Side-chain replacements in a minibinder against L-threonylcarbamoyladenylate synthase

The target is L-threonylcarbamoyladenylate synthase from Flavobacteriales.

Target sequence: MINIVNKEVIKAFKYIQKGGVILYPTDTIWGIGCDATNCEAVEKIYRIKKRKIKTPMLSLVKNHNMIQSFSETPPNIINDALDGLIEPTTVIYPKGKNLCKHILSEDKSIGFRIPNNKFCLELISLMNKPLVSTSANIHKEAFPNSFTEINNHILKQVDYVVNLPRYNWSTKPSSVIKIDGFGNFCKIR

Starting minibinder: GLYEIIEELIKKIANEKDVSEELKEALKEYREAIEKIYKLGRLDEELVFRAVDALSRITELSKKNPALFELYKKLFEAQIKYFEELYKKEQ

The two are predicted to dock like this:
């Protein structure tokens, strides 16, 4: 199965490189994503979702080193936030950098998650950049539980629909930790 | 099963009105790849690639016909579930 994943990664990457937006399977629901550093691609996601520009969006990252490259958080604090984690955790870092500013919070914080999903990790590795991750629904509409529930507007507007089954489904929501401007950790859930 | 559902959806798409020769060709390529996957009973890299490529063409060719697009969505979901079923058997 590894070779099939790799071919879909390469196809998705070609669209991402051209500033494209993809619909892709995640470890929860179908996600919409793009290169988090490409503001034109980010703006396209906002248009597709009919969502207000500068509403913060989570990005998926490969590892600690990528978090260090895209936030001003000291490496030892990143290590402390990630140390001993057994389950996927969303961490909100106080200062995002080298990203499209639309996805940052008003206080310049940025949410990152390391996905438990082979397609996502391989795509992010090839991109060497964070992958925007948002649900495949029009803003304020219900989250789709299946591919056929995804609004036709979304399906017609994304540049590529990744043709892979969903693997490693988790029904448990991720833990959320926020790092404040002083480096203190606050568990949100 | 899911293979039979996929075959029925292919037939429904082929029997819609105003199906182009390009769509008929894409359906033929898709059906051939899916049939070979079924006979093997497992996901083969080249056959899956052929099916995915053909389905991408079916997607584009069905976008402007509402009846075809709804059938395409059902076909895509059935294929994803079928591939997931075969993937789990290999575990």
């Amino acid at each position: 199965m590894i070779n099939i994943v790799n071919k879909e990664v390469i196809k998705a990457f070609k669209y991402i490189q051209k500033g494209g937006v993809i619909l892709y399977p995640t470890d929860t629901i179908w996600g919409i994503g793009c290169d988090a550093t490409n503001c034109e691609a980010v703006e396209k996601i906002y248009r597709i979702k009919k969502r207000k520009i500068k509403t913060p969006m989570l990005s998926l990252v490969k590892n600690h080193n990528m978090i260090q490259s895209f936030s001003e958080t000291p490496p030892n604090i990143i290590n402390d936030a990630l140390d001993g984690l057994i389950e996927p955790t969303t961490v909100i870092y106080p200062k995002g950098k080298n990203l499209c500013k639309h996805i940052l919070s008003e206080d310049k914080s940025i949410g990152f998650r390391i996905p438990n999903n082979k397609f996502c990790l391989e795509l992010i590795s090839l991109m060497n950049k964070p992958l925007v991750s948002t649900s495949a629904n029009i803003h304020k509409e219900a989250f789709p539980n299946s591919f056929t529930e995804i609004n036709n507007h979304i399906l017609k507007q994304v540049d590529y629909v990744v043709n892979l089954p969903r693997y490693n489904w988790s029904t448990k929501p991720s833990s959320v930790i926020k790092i404040d401007g002083f480096g203190n950790f606050c568990k949100i859930r | 099963g899911l293979y039979e559902i996929i075959e029925e959806l292919i037939k429904k798409i082929a029997n819609e009105k105003d199906v182009s020769e390009e769509l008929k060709e894409a359906l033929k390529e898709y059906r051939e790849a899916i049939e070979k996957i079924y006979k093997l009973g497992r996901l083969d890299e080249e056959l899956v690639f052929r099916a995915v490529d053909a389905l991408s063409r079916i997607t584009e060719l069905s976008k402007k016909n509402p009846a075809l697009f709804e059938l395409y969505k059902k076909l895509f979901e059935a294929q994803i579930k079928y591939f997931e079923e075969l993937y789990k058997k290999e575990q």

All structures and changes in binding described here come from computation, not experiment.

1. Replacing two residues in the binder's helix 4, Q79F and Y87G, gives a predicted loss against the starting design. Gln79 originally hydrogen-bonds to target Asn163, and Tyr87 rests against target Tyr167. Phenylalanine cannot form that bond and glycine has no side chain, but the variant cannot be placed reliably, so the cause is uncertain. The start remains the working design.

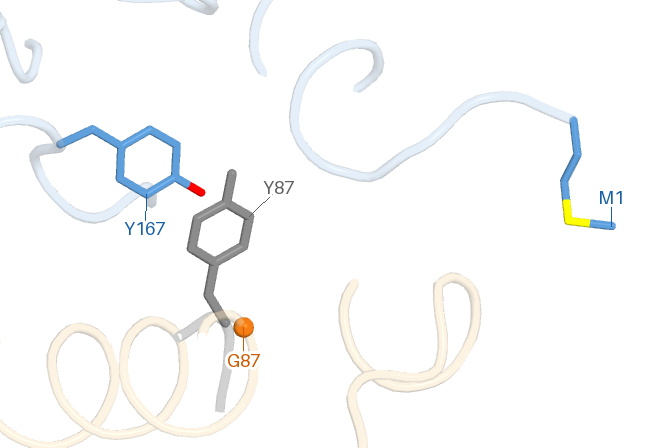
Y87G, with the old side chain in gray, the new residue in orange and target Met1 and Tyr167 in blue. Throughout, dashed lines are the polar contacts of just the one model drawn; the text counts only contacts that most of the models share.

2. With Y87E alone, predicted affinity rises, and the replacement is kept. Glu87 lies against target Met1 where the tyrosine met target Tyr167, and binder Glu77 gains contact with target Phe147, including a hydrogen bond to its backbone. A flexible, polar residue may suit this site, though the benefit could be indirect.

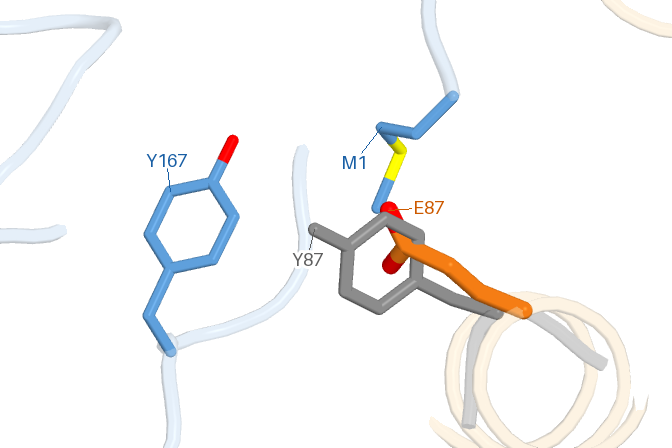
Y87E beside target Met1 and Tyr167.

3. D53N with F76V scores far below the working design and is dropped. Asp53, in helix 3, only grazes target Lys11, whereas Phe76, in helix 4, covers target Phe147, Val161 and Asn163. Valine probably leaves that largely hydrophobic patch underfilled, but no dependable complex emerges and the lost charge may also matter.

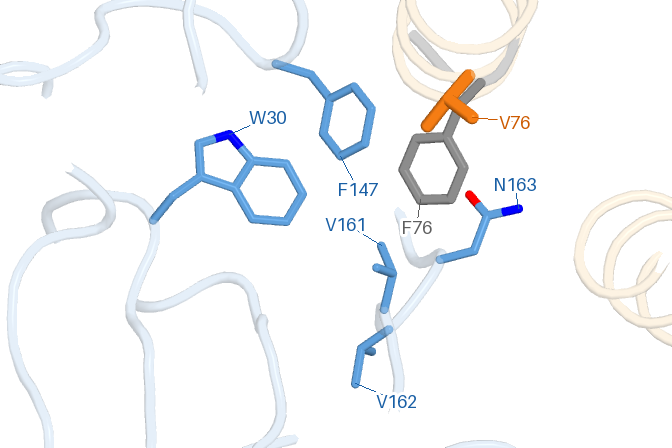
F76V among target Trp30, Phe147, Val161 and Asn163.

4. The calculation disfavors F69M with E87V, and neither is retained. In helix 4, Met69 meets target Asn152, Leu155 and Lys156 just as the phenylalanine does. Val87 hardly reaches target Met1, and binder Glu77 no longer nestles against target Phe147. Looser packing may explain the loss, although either replacement could be responsible.

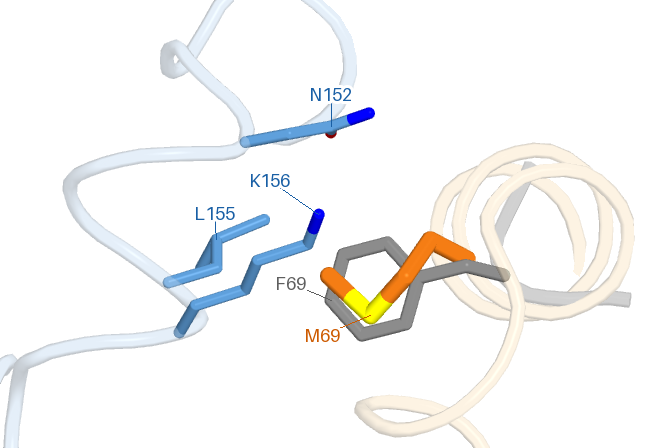
F69M against target Asn152, Leu155 and Lys156.

5. V52H, in helix 3, brings a large predicted gain and enters the working design. Valine simply rests against target Ile4 and Asn163; histidine leaves Ile4, stays against Asn163 and hydrogen-bonds to both Asn163 and target Glu8. Its ring nitrogens apparently satisfy polar partners that valine cannot, outweighing shifts nearby that cost binder Glu45 its bond to target Asn3.

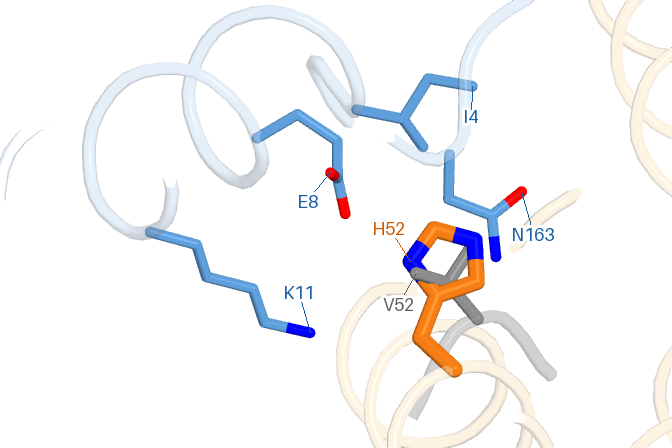
V52H with target Ile4, Glu8, Lys11 and Asn163.

6. Combining L43K and I80R makes the modelled interaction much weaker, so both are discarded. Leu43, in a binder loop, contacts target Ile2, while Ile80, in helix 4, sits among target Trp30, Asn163, Leu164 and Pro165. Long, charged side chains seem ill suited to these mostly nonpolar sites, though the variant yields no trustworthy structure to inspect.

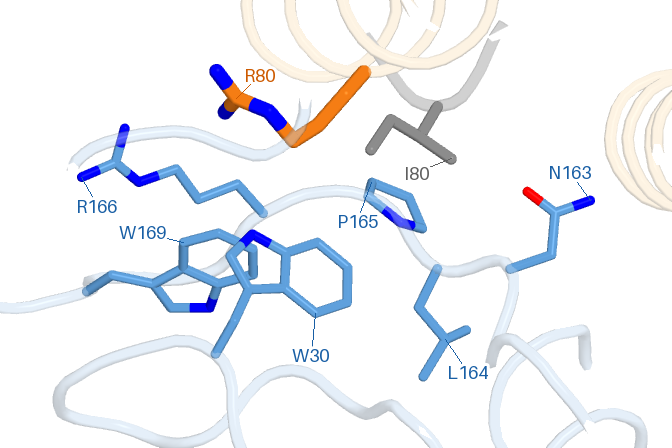
I80R near target Trp30, Asn163, Leu164 and Pro165.

7. Predicted affinity falls sharply with K63D and I80H, and the working design stands. In helix 3, Asp63 keeps the main-chain hydrogen bond to target Lys156 but loses the lysine's packing and its side-chain bond to that residue's backbone. His80 gains a hydrogen bond to target Asn163 yet loses target Trp30. Either loss could contribute, as could rearranged contacts near the target's N terminus.

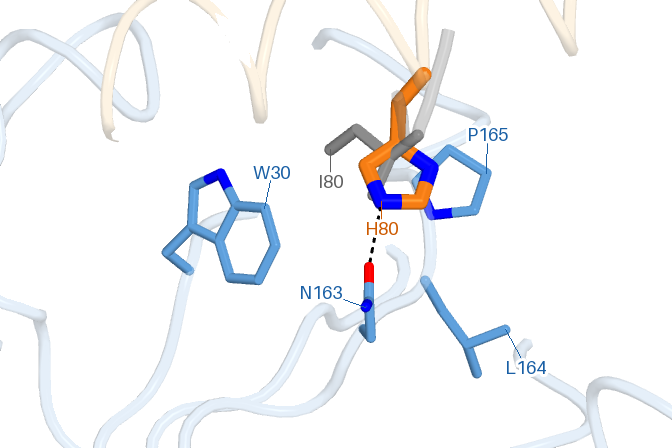
I80H with target Trp30, Asn163, Leu164 and Pro165.

8. P66D with I80L is favored by the calculation, and both are carried forward. Pro66, in helix 4, has no lasting contact with the target, whereas Asp66 forms a salt bridge with target Lys156. Leu80 keeps the isoleucine's neighbors, including target Trp30. The new charge pair is a plausible source of the gain, but this step does not isolate it.

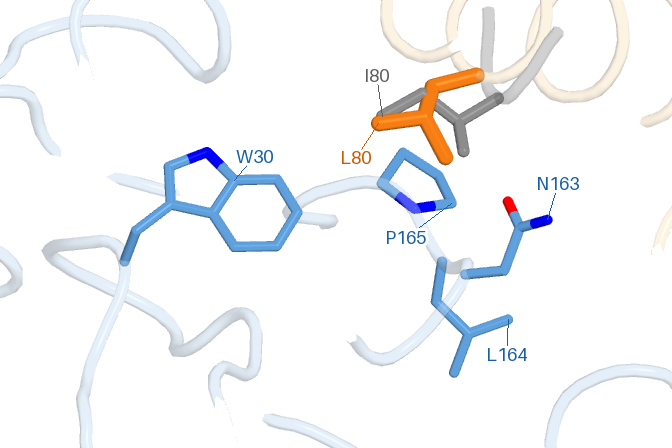
I80L among target Trp30, Asn163, Leu164 and Pro165.

9. S56D and E84L together score above the working design and become part of it. In helix 3, Asp56 forms a salt bridge with target Lys11 where serine had no steady partner. In helix 4, Leu84 retains the glutamate's contact with target Pro165 and adds target Tyr167. Charge pairing and hydrophobic cover for these rings may both help.

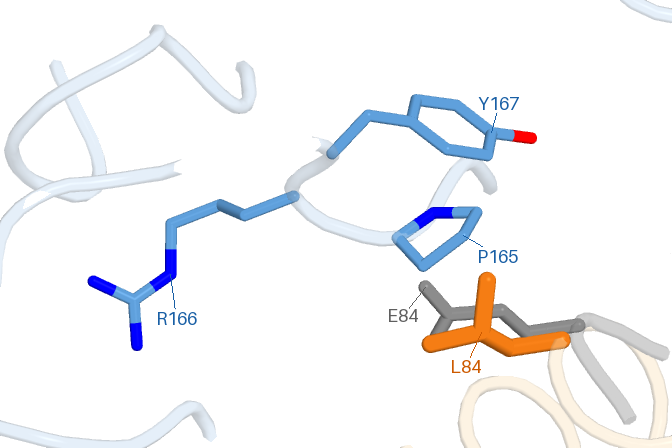
E84L beside target Pro165, Arg166 and Tyr167.

10. H52G with L80Q produces a predicted loss and is set aside. Glycine gives up the hydrogen bond to target Glu8 and only skims target Lys11 and Asn163. Gln80 stays against target Leu164 and Pro165 but loses Trp30. A polar and a hydrophobic contact disappear together, so their costs cannot be separated.

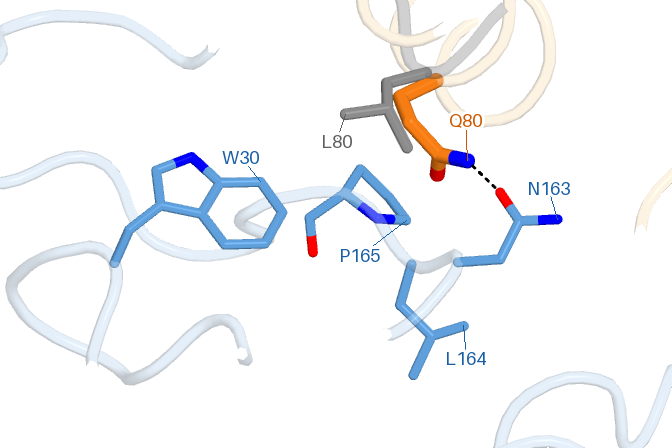
L80Q near target Trp30, Asn163, Leu164 and Pro165.

11. On its own, H52Q weakens the modelled interaction, so histidine stays. Gln52 still lies against target Asn163 and hydrogen-bonds to its backbone, but makes no bond to target Glu8. This suggests that polarity alone is insufficient and that reaching Glu8 is part of histidine's advantage.

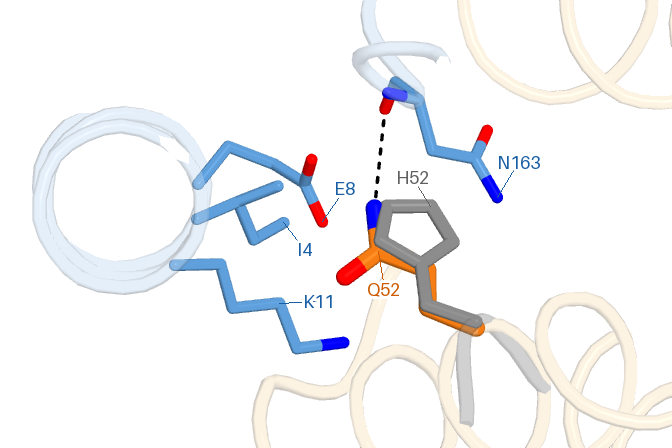
H52Q with target Ile4, Glu8, Lys11 and Asn163.

12. K63W scores below the working design and is not kept. Tryptophan preserves the packing and main-chain bond with target Lys156, but lacks the bond that the binder's lysine side chain donates to the Lys156 backbone. The salt bridge between binder Asp53 and target Lys11 also disappears. Added bulk seems not to compensate for these polar contacts.

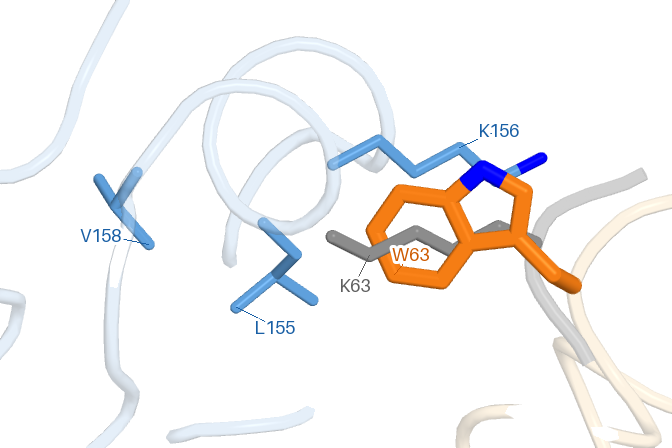
K63W beside target Leu155, Lys156 and Val158.

13. When L43F is paired with K63R, predicted affinity falls, and both are dropped. Phe43 trades the leucine's contact with target Met1 for a glancing one with target Ile4. Arg63 hydrogen-bonds to the backbones of target Leu155 and Lys156, but its own main-chain bond to Lys156 is lost. Geometry may matter as well as charge here, although the loop replacement could equally explain the result.

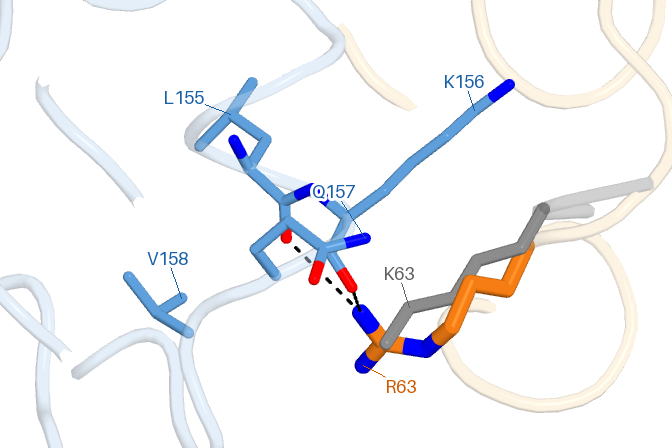
K63R with target Leu155, Lys156, Gln157 and Val158.

14. Y72W leaves predicted affinity essentially unchanged, and tyrosine is retained. In helix 4, Tyr72 only brushes target Phe147 and Val161, while the larger indole settles against target Phe147 and Leu155. Binder Lys73 loses its own contact with Phe147, so the new packing may largely substitute for the old.

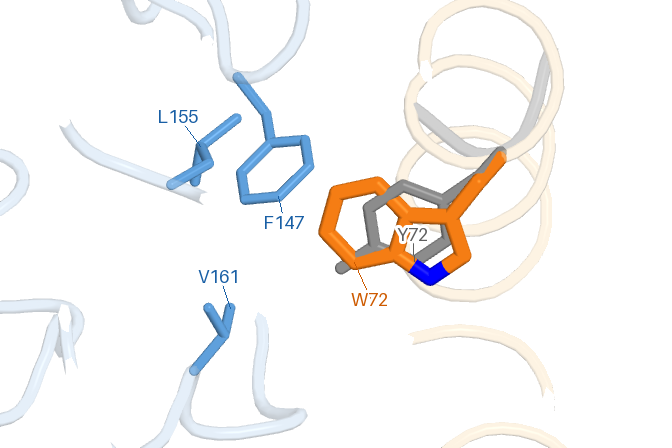
Y72W near target Phe147, Leu155 and Val161.

15. F49Y with F69M scores about level with the working design, which stays as it is. In helix 3, Tyr49 keeps target Lys7 but loses target Asn3 and Ile4; Met69 again matches the phenylalanine's partners. Elsewhere, hydrogen bonds are both gained and lost, perhaps cancelling out. Methionine appears tolerated, which hints that E87V contributed to the loss in step 4.

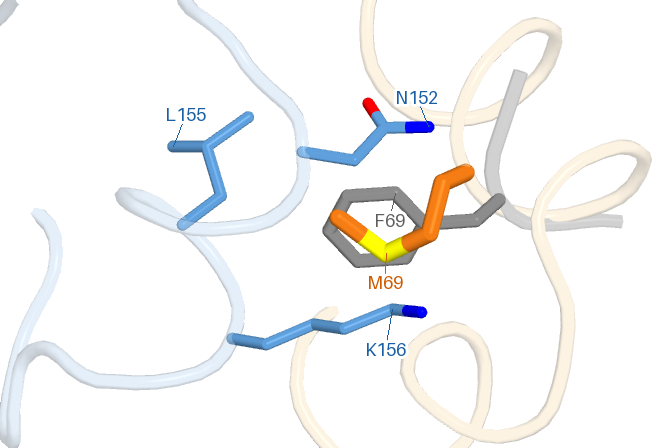
F69M beside target Asn152, Leu155 and Lys156.

16. E45Q with E87L is disfavored by the calculation and is not adopted. In helix 3, Glu45 leans on target Asn3 and hydrogen-bonds to it, whereas Gln45 bonds only to its backbone. Leu87 keeps target Met1 but loses the packing and hydrogen bond that Glu87 now makes with target Tyr167. This fits a preference for a polar residue at binder position 87 without proving it.

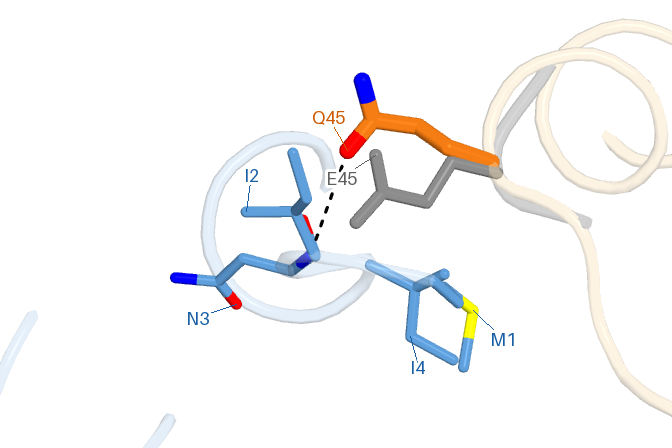
E45Q with target Met1, Ile2, Asn3 and Ile4.

The highest-ranked variant is the working design from step 9. It carries V52H, S56D, P66D, I80L, E84L and Y87E, shows a large predicted gain over the start, and has a confidently modelled interface.

Final sequence: GLYEIIEELIKKIANEKDVSEELKEALKEYREAIEKIYKLGRLDEELVFRAHDALDRITELSKKNDALFELYKKLFEAQLKYFLELEKKEQ

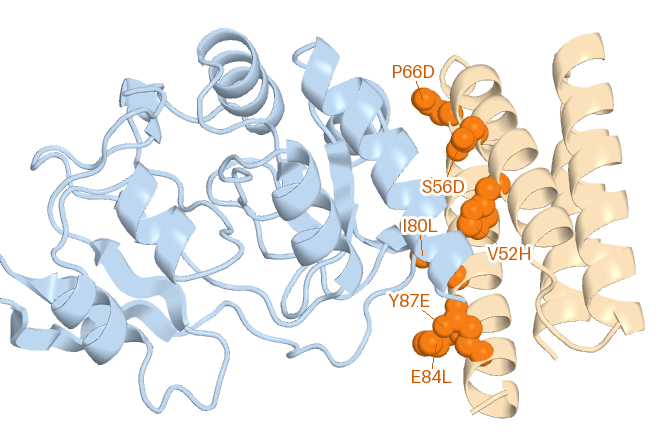
The final complex, with the target in pale blue, the binder in pale orange and side chains that differ from the start as orange spheres.

The predictions favor a binder whose helices 3 and 4 combine hydrophobic packing with specific polar contacts. On helix 4, they favor aromatic Phe76 against target Phe147 and Val161, an aliphatic residue at 80 against target Trp30, Leu164 and Pro165, and leucine at 84 against target Pro165 and Tyr167. Among the polar residues, single replacements support His52 facing target Glu8 and Asn163, Lys63 bonding to the backbone of target Lys156, and Glu87 beside target Met1 and Tyr167. Aspartates at binder positions 56 and 66 pair with target Lys11 and Lys156, and Gln79 bonds to target Asn163, though the evidence for these, as for the hydrophobic sites, comes from paired replacements.

The calculations disfavor glutamine at binder position 52 and tryptophan at 63, as well as variants that shrink position 76, make 80 polar or charged, or make 87 aliphatic. A larger ring at 72 brings no clear predicted benefit.